# Design review: a three-helix minibinder against a Bacteroidota HPt domain

Target, an HPt domain-containing protein from Bacteroidota: MVDRNNFRETYQIFDQDVIIEIINIYIDEYPEKLEKLARNIQERDLKSLRFNVHNLKGVLSNFSAPEAFEMIRNFEKMVVDLLEGNIQDLDETVFENQLSEIKTAVIKVGEELKTIKQEMEKGEFNFHPNG
Starting minibinder, 85 residues: DIELIIRYLREILEEIAAIEQAMSRGNSRRKRLVKRILRQIRDQAESVLRNPSHNNFHQSKTIDILKKLLRSVHLVRWILDFLSN

Predicted starting complex, target first:
């Protein structure tokens, strides 16, 4: 999920404790963000759903997770299409299935970021592995 | 291209100022983290100014560094949005 080379390029200018704090924000906050998406679908609050999906998309792009980013981007397109009348009905099962895939990807990103954090804490993360 | 370098530096500094203005409303630990991130970005941008390039290879690498700094500023915006939701 996480592209480690792109992660290194993005974060090489920051102190290690800053990077660890950024990772901690993601790990601490993503469960609530996923619960908000589920609630938005259940309540049919499409405006909030669009806003929260867009926010999660931006966060994933900043953590170098292109596969998770594409899942969120495709989900956002479906929400926008529904709001604009390009799709006529909300099929909750379709949205819930796509959200389930997104949850899995977001959790996997969190696990990979936690691994990177642990490597940094042990002095085992190399920002310049090949030079 | 020095003009392109100046344009990226201006954009970086303008975006930092906009984020700092938006943050004036909070005192959380997360606000202090964002201020540290913004300071590190600003310090790197200022380092670029102190070490001016005299050849085209150096200017190209300088532009790449500035593009990465600008992406880092956008990261801060998304972190702030993530925390506010």

HPt domains are known for passing phosphate groups along bacterial signalling chains. The site lies on two target helices and the loop before them. The loop supplies I13, F14 and D15. The first helix mixes acids (D17, E21, D28, E29) with greasy residues (V18, I22, I25, Y26), and K33 and K36 lie beyond them. The second helix offers F51, N55, G58, V59, S61 and N62.

The starting binder met this surface with its second and third helices. Arginines R29, R30 and R36 faced the acids, while L33, I37, L75, I79, F82 and L83 covered greasy ground. All structures and all effects on binding described here were computed by prediction models; none was measured at the bench.

## 1. W78N

This substitution sat on the binder's third helix, where W78 packed against the target's N55, G58 and N62. It exchanged a large aromatic ring for a small polar side chain.

The variant was favored by the calculation, and N78 joined the parent sequence. N78 hydrogen-bonded to S61, N62 and the backbone of G58. A likely reason is that a compact amide suits this polar patch better than a bulky ring does.

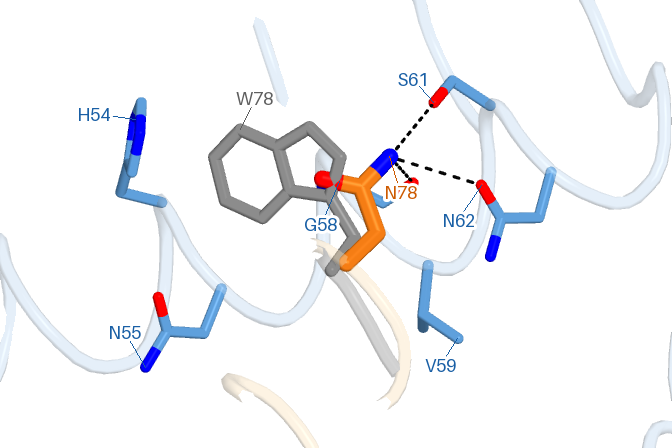
Close-up of W78N, with the old side chain in gray, the new one in orange and target residues including N55, G58, S61 and N62 in blue. The close-ups each come from a single predicted structure, whose polar contacts are dashed; the description keeps to bonds found in a majority of the models.

## 2. L33V, I41A and F82M

Three greasy side chains were changed together. On helix 2, L33 touched the target's V18 and E21, and I41 touched F14. On helix 3, F82 filled a pocket formed by Y26, E29, Y30, K33 and V59, and its backbone hydrogen-bonded to K33.

Predicted affinity fell sharply, and the parent sequence stayed as it was. The model no longer placed the binder dependably, so the new contacts cannot be read. Lost greasy bulk may have contributed, but the damage cannot be assigned to any one substitution.

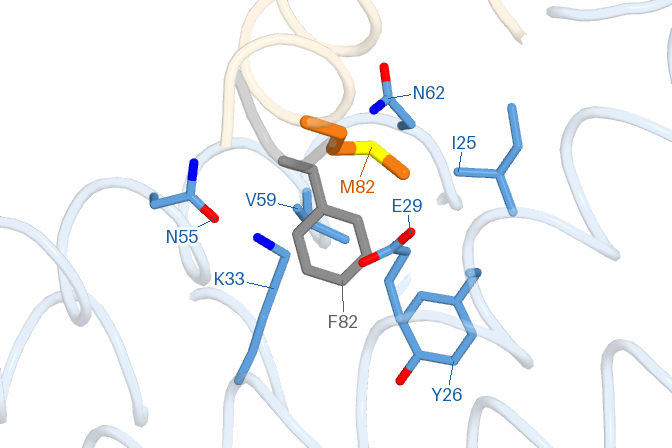
Close-up of F82M beside target residues Y26, E29, K33 and V59.

## 3. Q40N

Q40, on helix 2, packed on the target's F14 and hydrogen-bonded to D15. Asparagine keeps the amide but is one carbon shorter.

The calculation saw almost no difference, and the parent sequence was kept. N40 only grazed I13, and the binder's I37 lost its contact with I22. The shorter reach probably explains the missing D15 bond, which seems to have mattered little to the prediction.

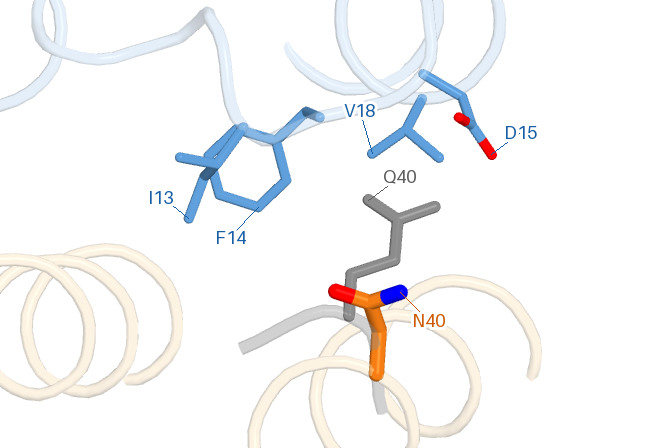
Close-up of Q40N near target residues I13, F14, D15 and V18.

## 4. L69F

L69, near the start of helix 3, made only slight contact with the target's I13. Phenylalanine put a larger, aromatic group there.

The substitution was expected to hurt binding, and it was not carried forward. F69 did pack on I13, and the binder's Q44 and S72 gained contacts with I13 and F14. However, R36 lost its salt bridge with D15, and N78 its hydrogen bond to S61. Those polar losses may have outweighed the added greasy contact.

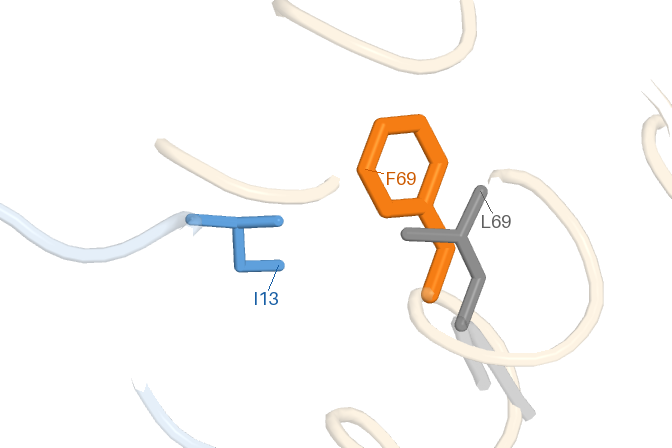
Close-up of L69F beside target residue I13.

## 5. L33E

At position 33 on helix 2, the parent leucine packed on the target's V18 and E21. Glutamate replaced a greasy side chain with a negatively charged one.

The variant was disfavored by the calculation, leaving the parent sequence unchanged. E33 still lay against E21 but no longer touched V18. Placing like charges together is a plausible cause.

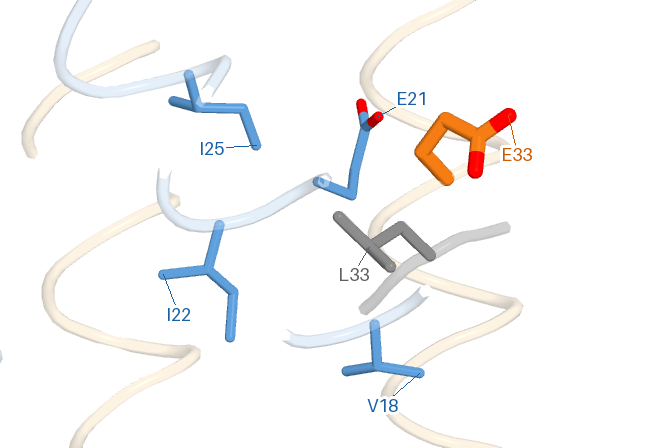
Close-up of L33E near target residues V18, E21, I22 and I25.

## 6. L69I, L75F and N78H

All three substitutions fell on helix 3. L69 barely met I13, L75 packed on the target's Y11 and N62, and N78 made the hydrogen bonds to G58, S61 and N62 described above.

Together they were predicted to diminish binding, and none was kept. I69 had no lasting contact with the target. F75 spread over Y11, I22, N62 and F63, but H78 merely packed on N62. The loss of N78's hydrogen bonds is one likely contributor, though the three effects cannot be separated.

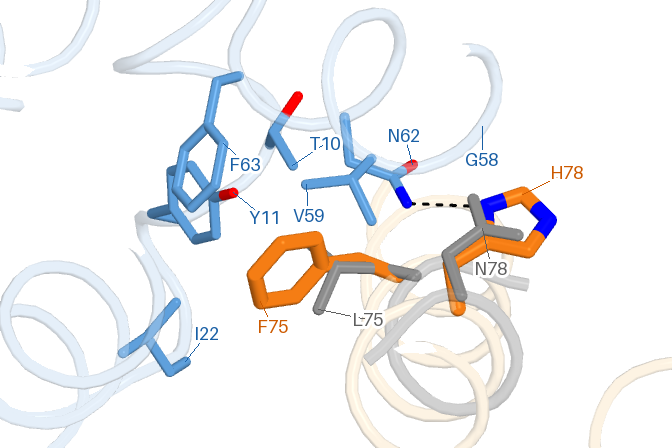
Close-up of L75F and N78H near target residues Y11, I22, G58 and N62.

## 7. I37G

I37, in the middle of helix 2, packed on the target's F14, V18 and I22. Glycine removed the whole side chain.

Predicted affinity rose by a large margin, and G37 entered the parent sequence. G37 itself scarcely met F14 and V18. Nearby, the binder's R30 exchanged its salt bridge with E29 for one with E21, and Q40 gained a hydrogen bond to the backbone of D15. These shifts do not clearly account for so large a gain, so its cause remains open.

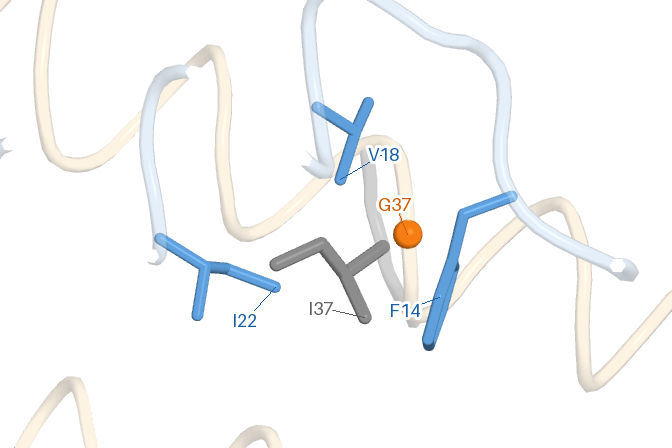
Close-up of I37G near target residues F14, V18 and I22.

## 8. I79L

I79, on helix 3, packed on the target's I22 and I25. Leucine has the same size and greasiness but branches at a different point.

The substitution was expected to hurt, and I79 was retained. L79 touched the same two target residues, while the binder's V76 lost its contact with F14. The difference in side-chain shape may matter here, but the contacts give only weak support for that.

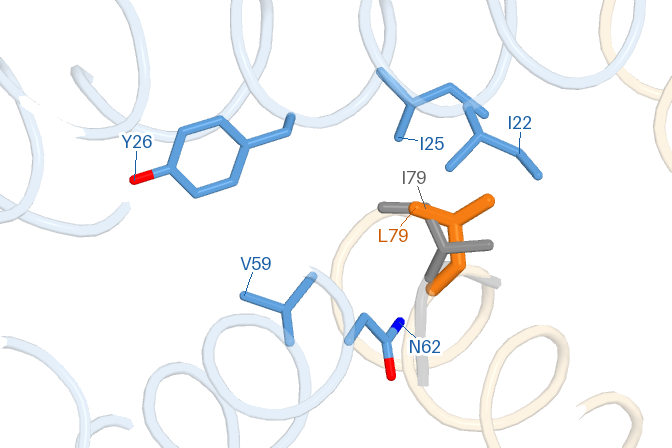
Close-up of I79L near target residues I22, I25 and Y26.

## 9. Q40N

The earlier substitution was repeated in the parent sequence that now carried G37. Here Q40 packed on the target's F14 and D15 and hydrogen-bonded to D15, including its backbone.

Once again the prediction hardly moved, and Q40 stayed. N40 hydrogen-bonded to the backbone of I13 instead. Around it, the binder's arginines rearranged: R30 lost E21, while R29 paired with E21 and D28, and R39 with D15. Such exchanges among opposite charges could explain the even result.

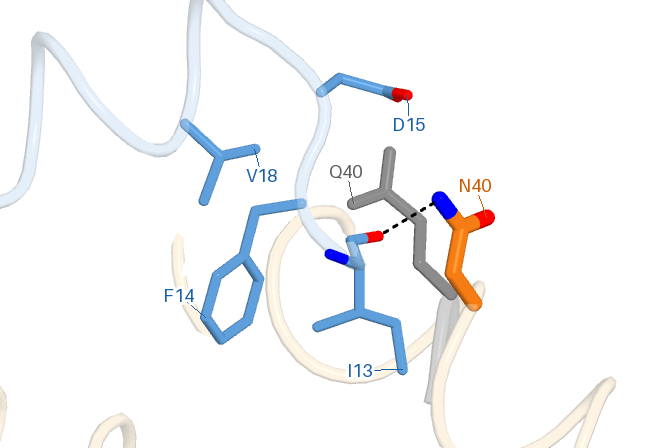
Close-up of Q40N near target residues I13, F14, D15 and V18.

## 10. L33V, Q40N and L75I

This variant combined three modest changes. L33 packed on the target's D17 and E21; Q40 held F14 and D15; L75 packed on Y11, I22 and N62, with a backbone hydrogen bond to N62.

The combination was predicted to boost binding, and all three substitutions joined the parent sequence. V33 kept E21, N40 made only light contact with I13 and D15, and I75 met Y11, F14 and N62 while keeping its backbone bond. The binder's R36 lost D15. No single substitution can claim the gain, although Q40N had been neutral by itself in earlier parents.

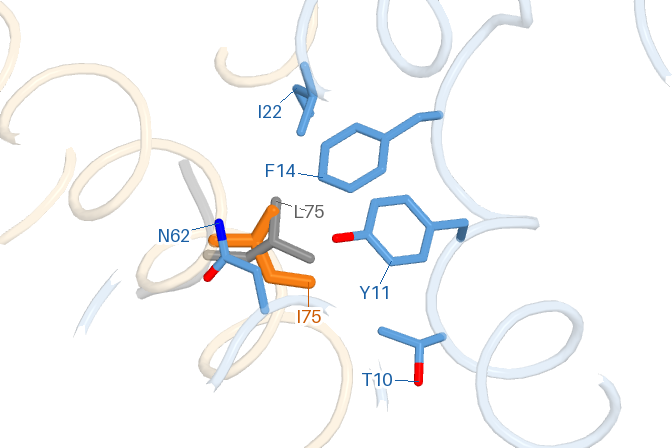
Close-up of L75I near target residues Y11, F14, I22 and N62.

## 11. R30Y

R30, on helix 2, packed on the target's E21 and I25 and formed salt bridges with E21 and D28. Tyrosine offered an aromatic ring without the positive charge.

The calculation strongly disfavored this variant, and R30 was kept. Y30 held on to I25 alone, and the binder's I79 and F82 both lost contact with Y26. Removing a positive charge from an acidic patch is the likely reason.

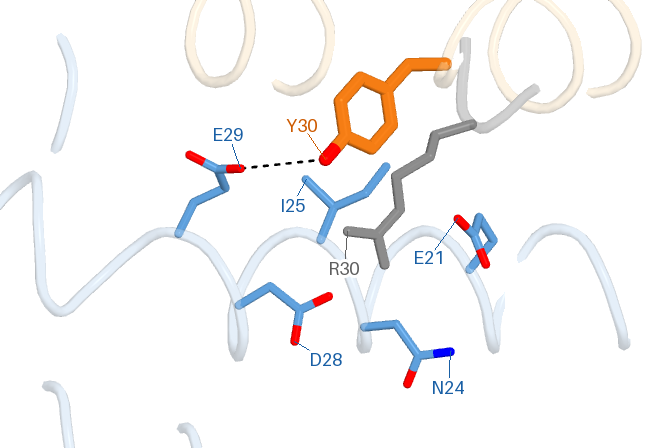
Close-up of R30Y near target residues E21, I25, D28 and E29.

## 12. L83I

L83, near the end of helix 3, packed on the target's I25 and E29. Isoleucine kept the greasy character and changed the branching.

Predicted affinity fell, so L83 remained. I83 still touched I25 but not E29, and the binder's R30 moved its salt bridge from E21 to E29. The altered shape probably fits this spot less well.

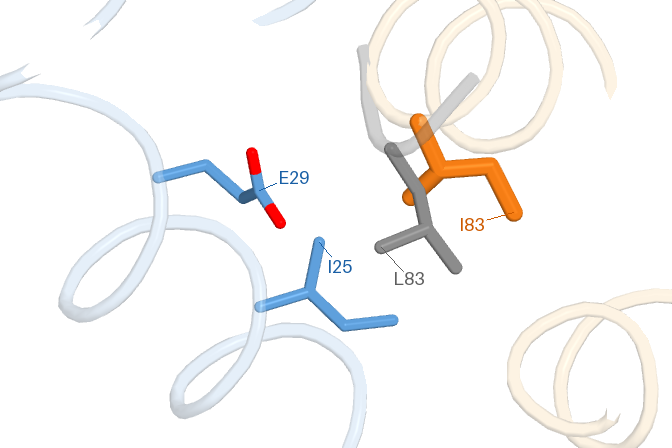
Close-up of L83I near target residues I25 and E29.

## 13. R29K

R29, at the start of helix 2, formed a salt bridge with the target's E21. Lysine carries the same charge on a different end group.

The exchange was expected to hurt, and the parent sequence did not change. K29 made no lasting contact with the target. Charge alone was apparently not enough, perhaps because arginine's broader end group holds an acid more readily.

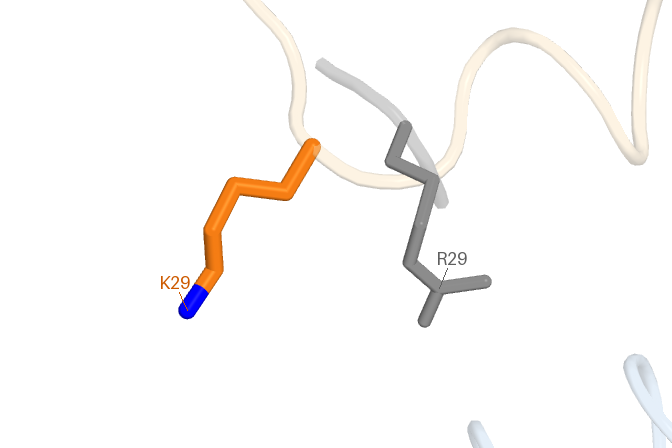
Close-up of R29K, with the old binder laid onto the new pose and no target residue near enough to draw.

## 14. S72N

S72, on helix 3, packed on the target's F14. Asparagine added length and an amide.

The calculation rated the two about equal, and S72 was kept. N72 hydrogen-bonded to the backbone of T10 and packed on I13 and F14, while the binder's I75 lost F14. The gain and the loss may simply have cancelled.

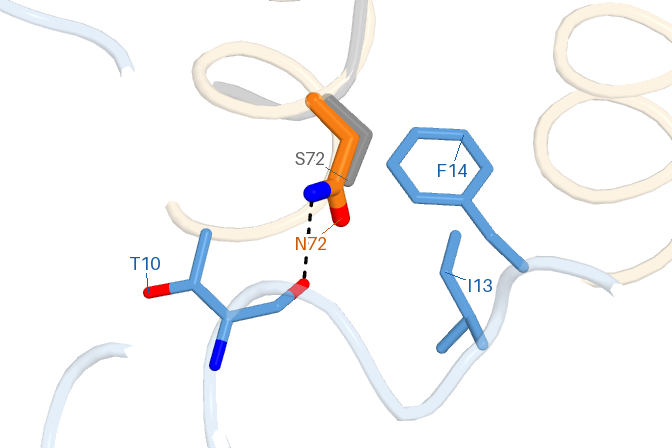
Close-up of S72N near target residues T10, I13 and F14.

## 15. R36K, I79L and L83I

R36 paired with the target's D17, I79 packed on I22, I25 and Y26, and L83 packed on I25 and E29. The three substitutions conserved charge or greasiness.

The variant was disfavored by the calculation and set aside. K36 kept its salt bridge with D17 and added V18, whereas L79 lost Y26 and I83 lost E29. The leucine and isoleucine exchanges had each been unfavorable alone, so they may account for the drop; the effect of R36K remains unresolved.

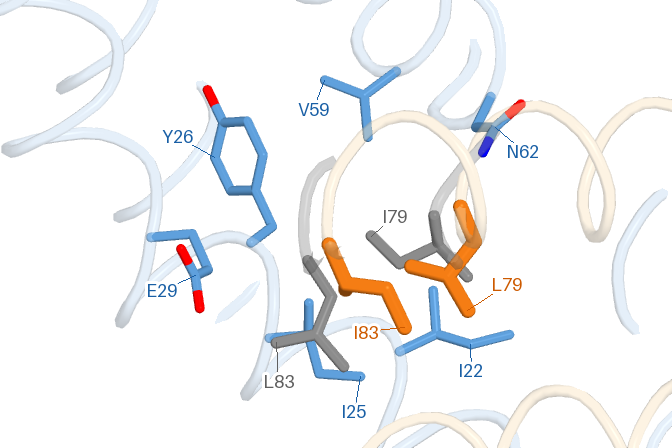
Close-up of I79L and L83I near target residues I22, I25, Y26 and E29.

## 16. L69F

This substitution returned in the newer parent sequence, where L69 still only brushed the target's I13.

This time the predicted change was negligible, and L69 stayed. F69 packed on I13, with no other notable shift in contacts. Extra greasy contact with this loop residue seems to be worth little.

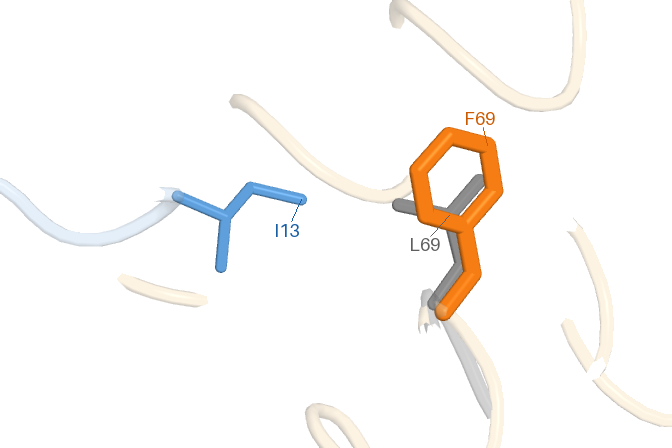
Close-up of L69F beside target residue I13.

## 17. S72L, I75W and L83Q

On helix 3, S72 packed on the target's F14, I75 on Y11, F14 and N62, and L83 on I25 and E29. The variant enlarged the first two side chains and made the third polar.

Binding was predicted to weaken greatly, and the parent sequence was retained. The whole binder shifted on the target. W75 lost F14 and its backbone bond to N62, Q83 moved to F51, and R30 gave up its salt bridges with E21 and D28. Excess bulk and a lost greasy contact are both plausible causes, but they cannot be separated.

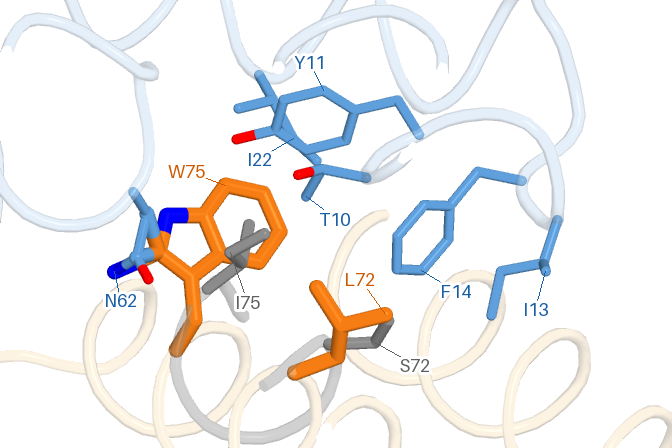
Close-up of S72L and I75W near target residues Y11, I13, F14 and N62.

## 18. K35L, Q44A and P52I

All three positions lay on helix 2. K35 and P52 had no lasting contact with the target, while Q44 packed on I13.

The calculation favored the combination, and its substitutions were carried forward. L35 and I52 still stood clear of the target, A44 only skimmed I13, and the binder's N40 now packed on I13. These small changes do not explain the gain, nor do they show which substitution produced it.

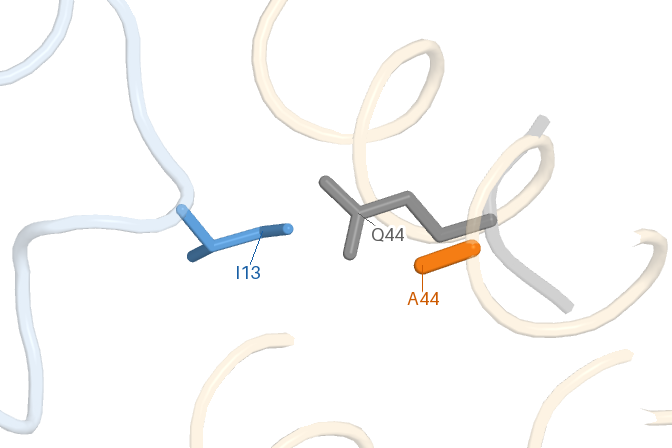
Close-up of Q44A beside target residue I13.

## The resulting design

The last variant was the best overall, with a predicted affinity far above that of the starting binder. It carried L33V, K35L, I37G, Q40N, Q44A, P52I, L75I and W78N.

Final minibinder: DIELIIRYLREILEEIAAIEQAMSRGNSRRKRVVLRGLRNIRDAAESVLRNISHNNFHQSKTIDILKKLLRSVHIVRNILDFLSN

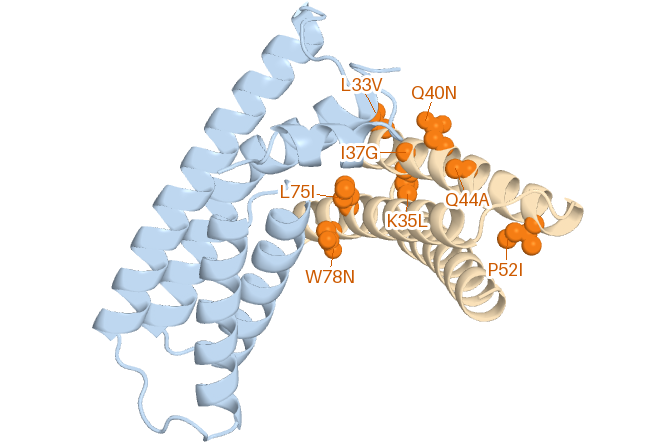
The whole final complex, with the target in pale blue, the binder in pale orange and the side chains that differ from the start shown as orange spheres.

## What this target wants from a binder

The predictions favor arginine on helix 2 facing the target's acids. R30 mattered greatly beside E21 and D28, and R29 outperformed lysine. R36 paired with D17, but lysine there was tried only in company, so that preference is unsettled. Position 33 should not be acidic beside E21; valine appeared in a favored combination.

On helix 3, the predictions favor isoleucine at 79 and leucine at 83, against I22, I25 and E29; swapping either for the other's side chain was unfavorable. F82 fills a pocket around Y26, Y30, K33 and V59 and is best left alone, though its one replacement was tested alongside others. Position 75 accepted isoleucine within a favored set, while phenylalanine and tryptophan appeared only in unfavorable ones. At 78, asparagine suits the polar patch of G58, S61 and N62 better than tryptophan.

Glycine at 37 was strongly favored for reasons the contacts do not reveal. Positions 40 and 72 tolerated glutamine or asparagine and serine or asparagine, respectively. Phenylalanine at 69 brought no gain in either parent. The main things to avoid are losing positive charge near the acids, adding negative charge there, and forcing large rings into the polar patch.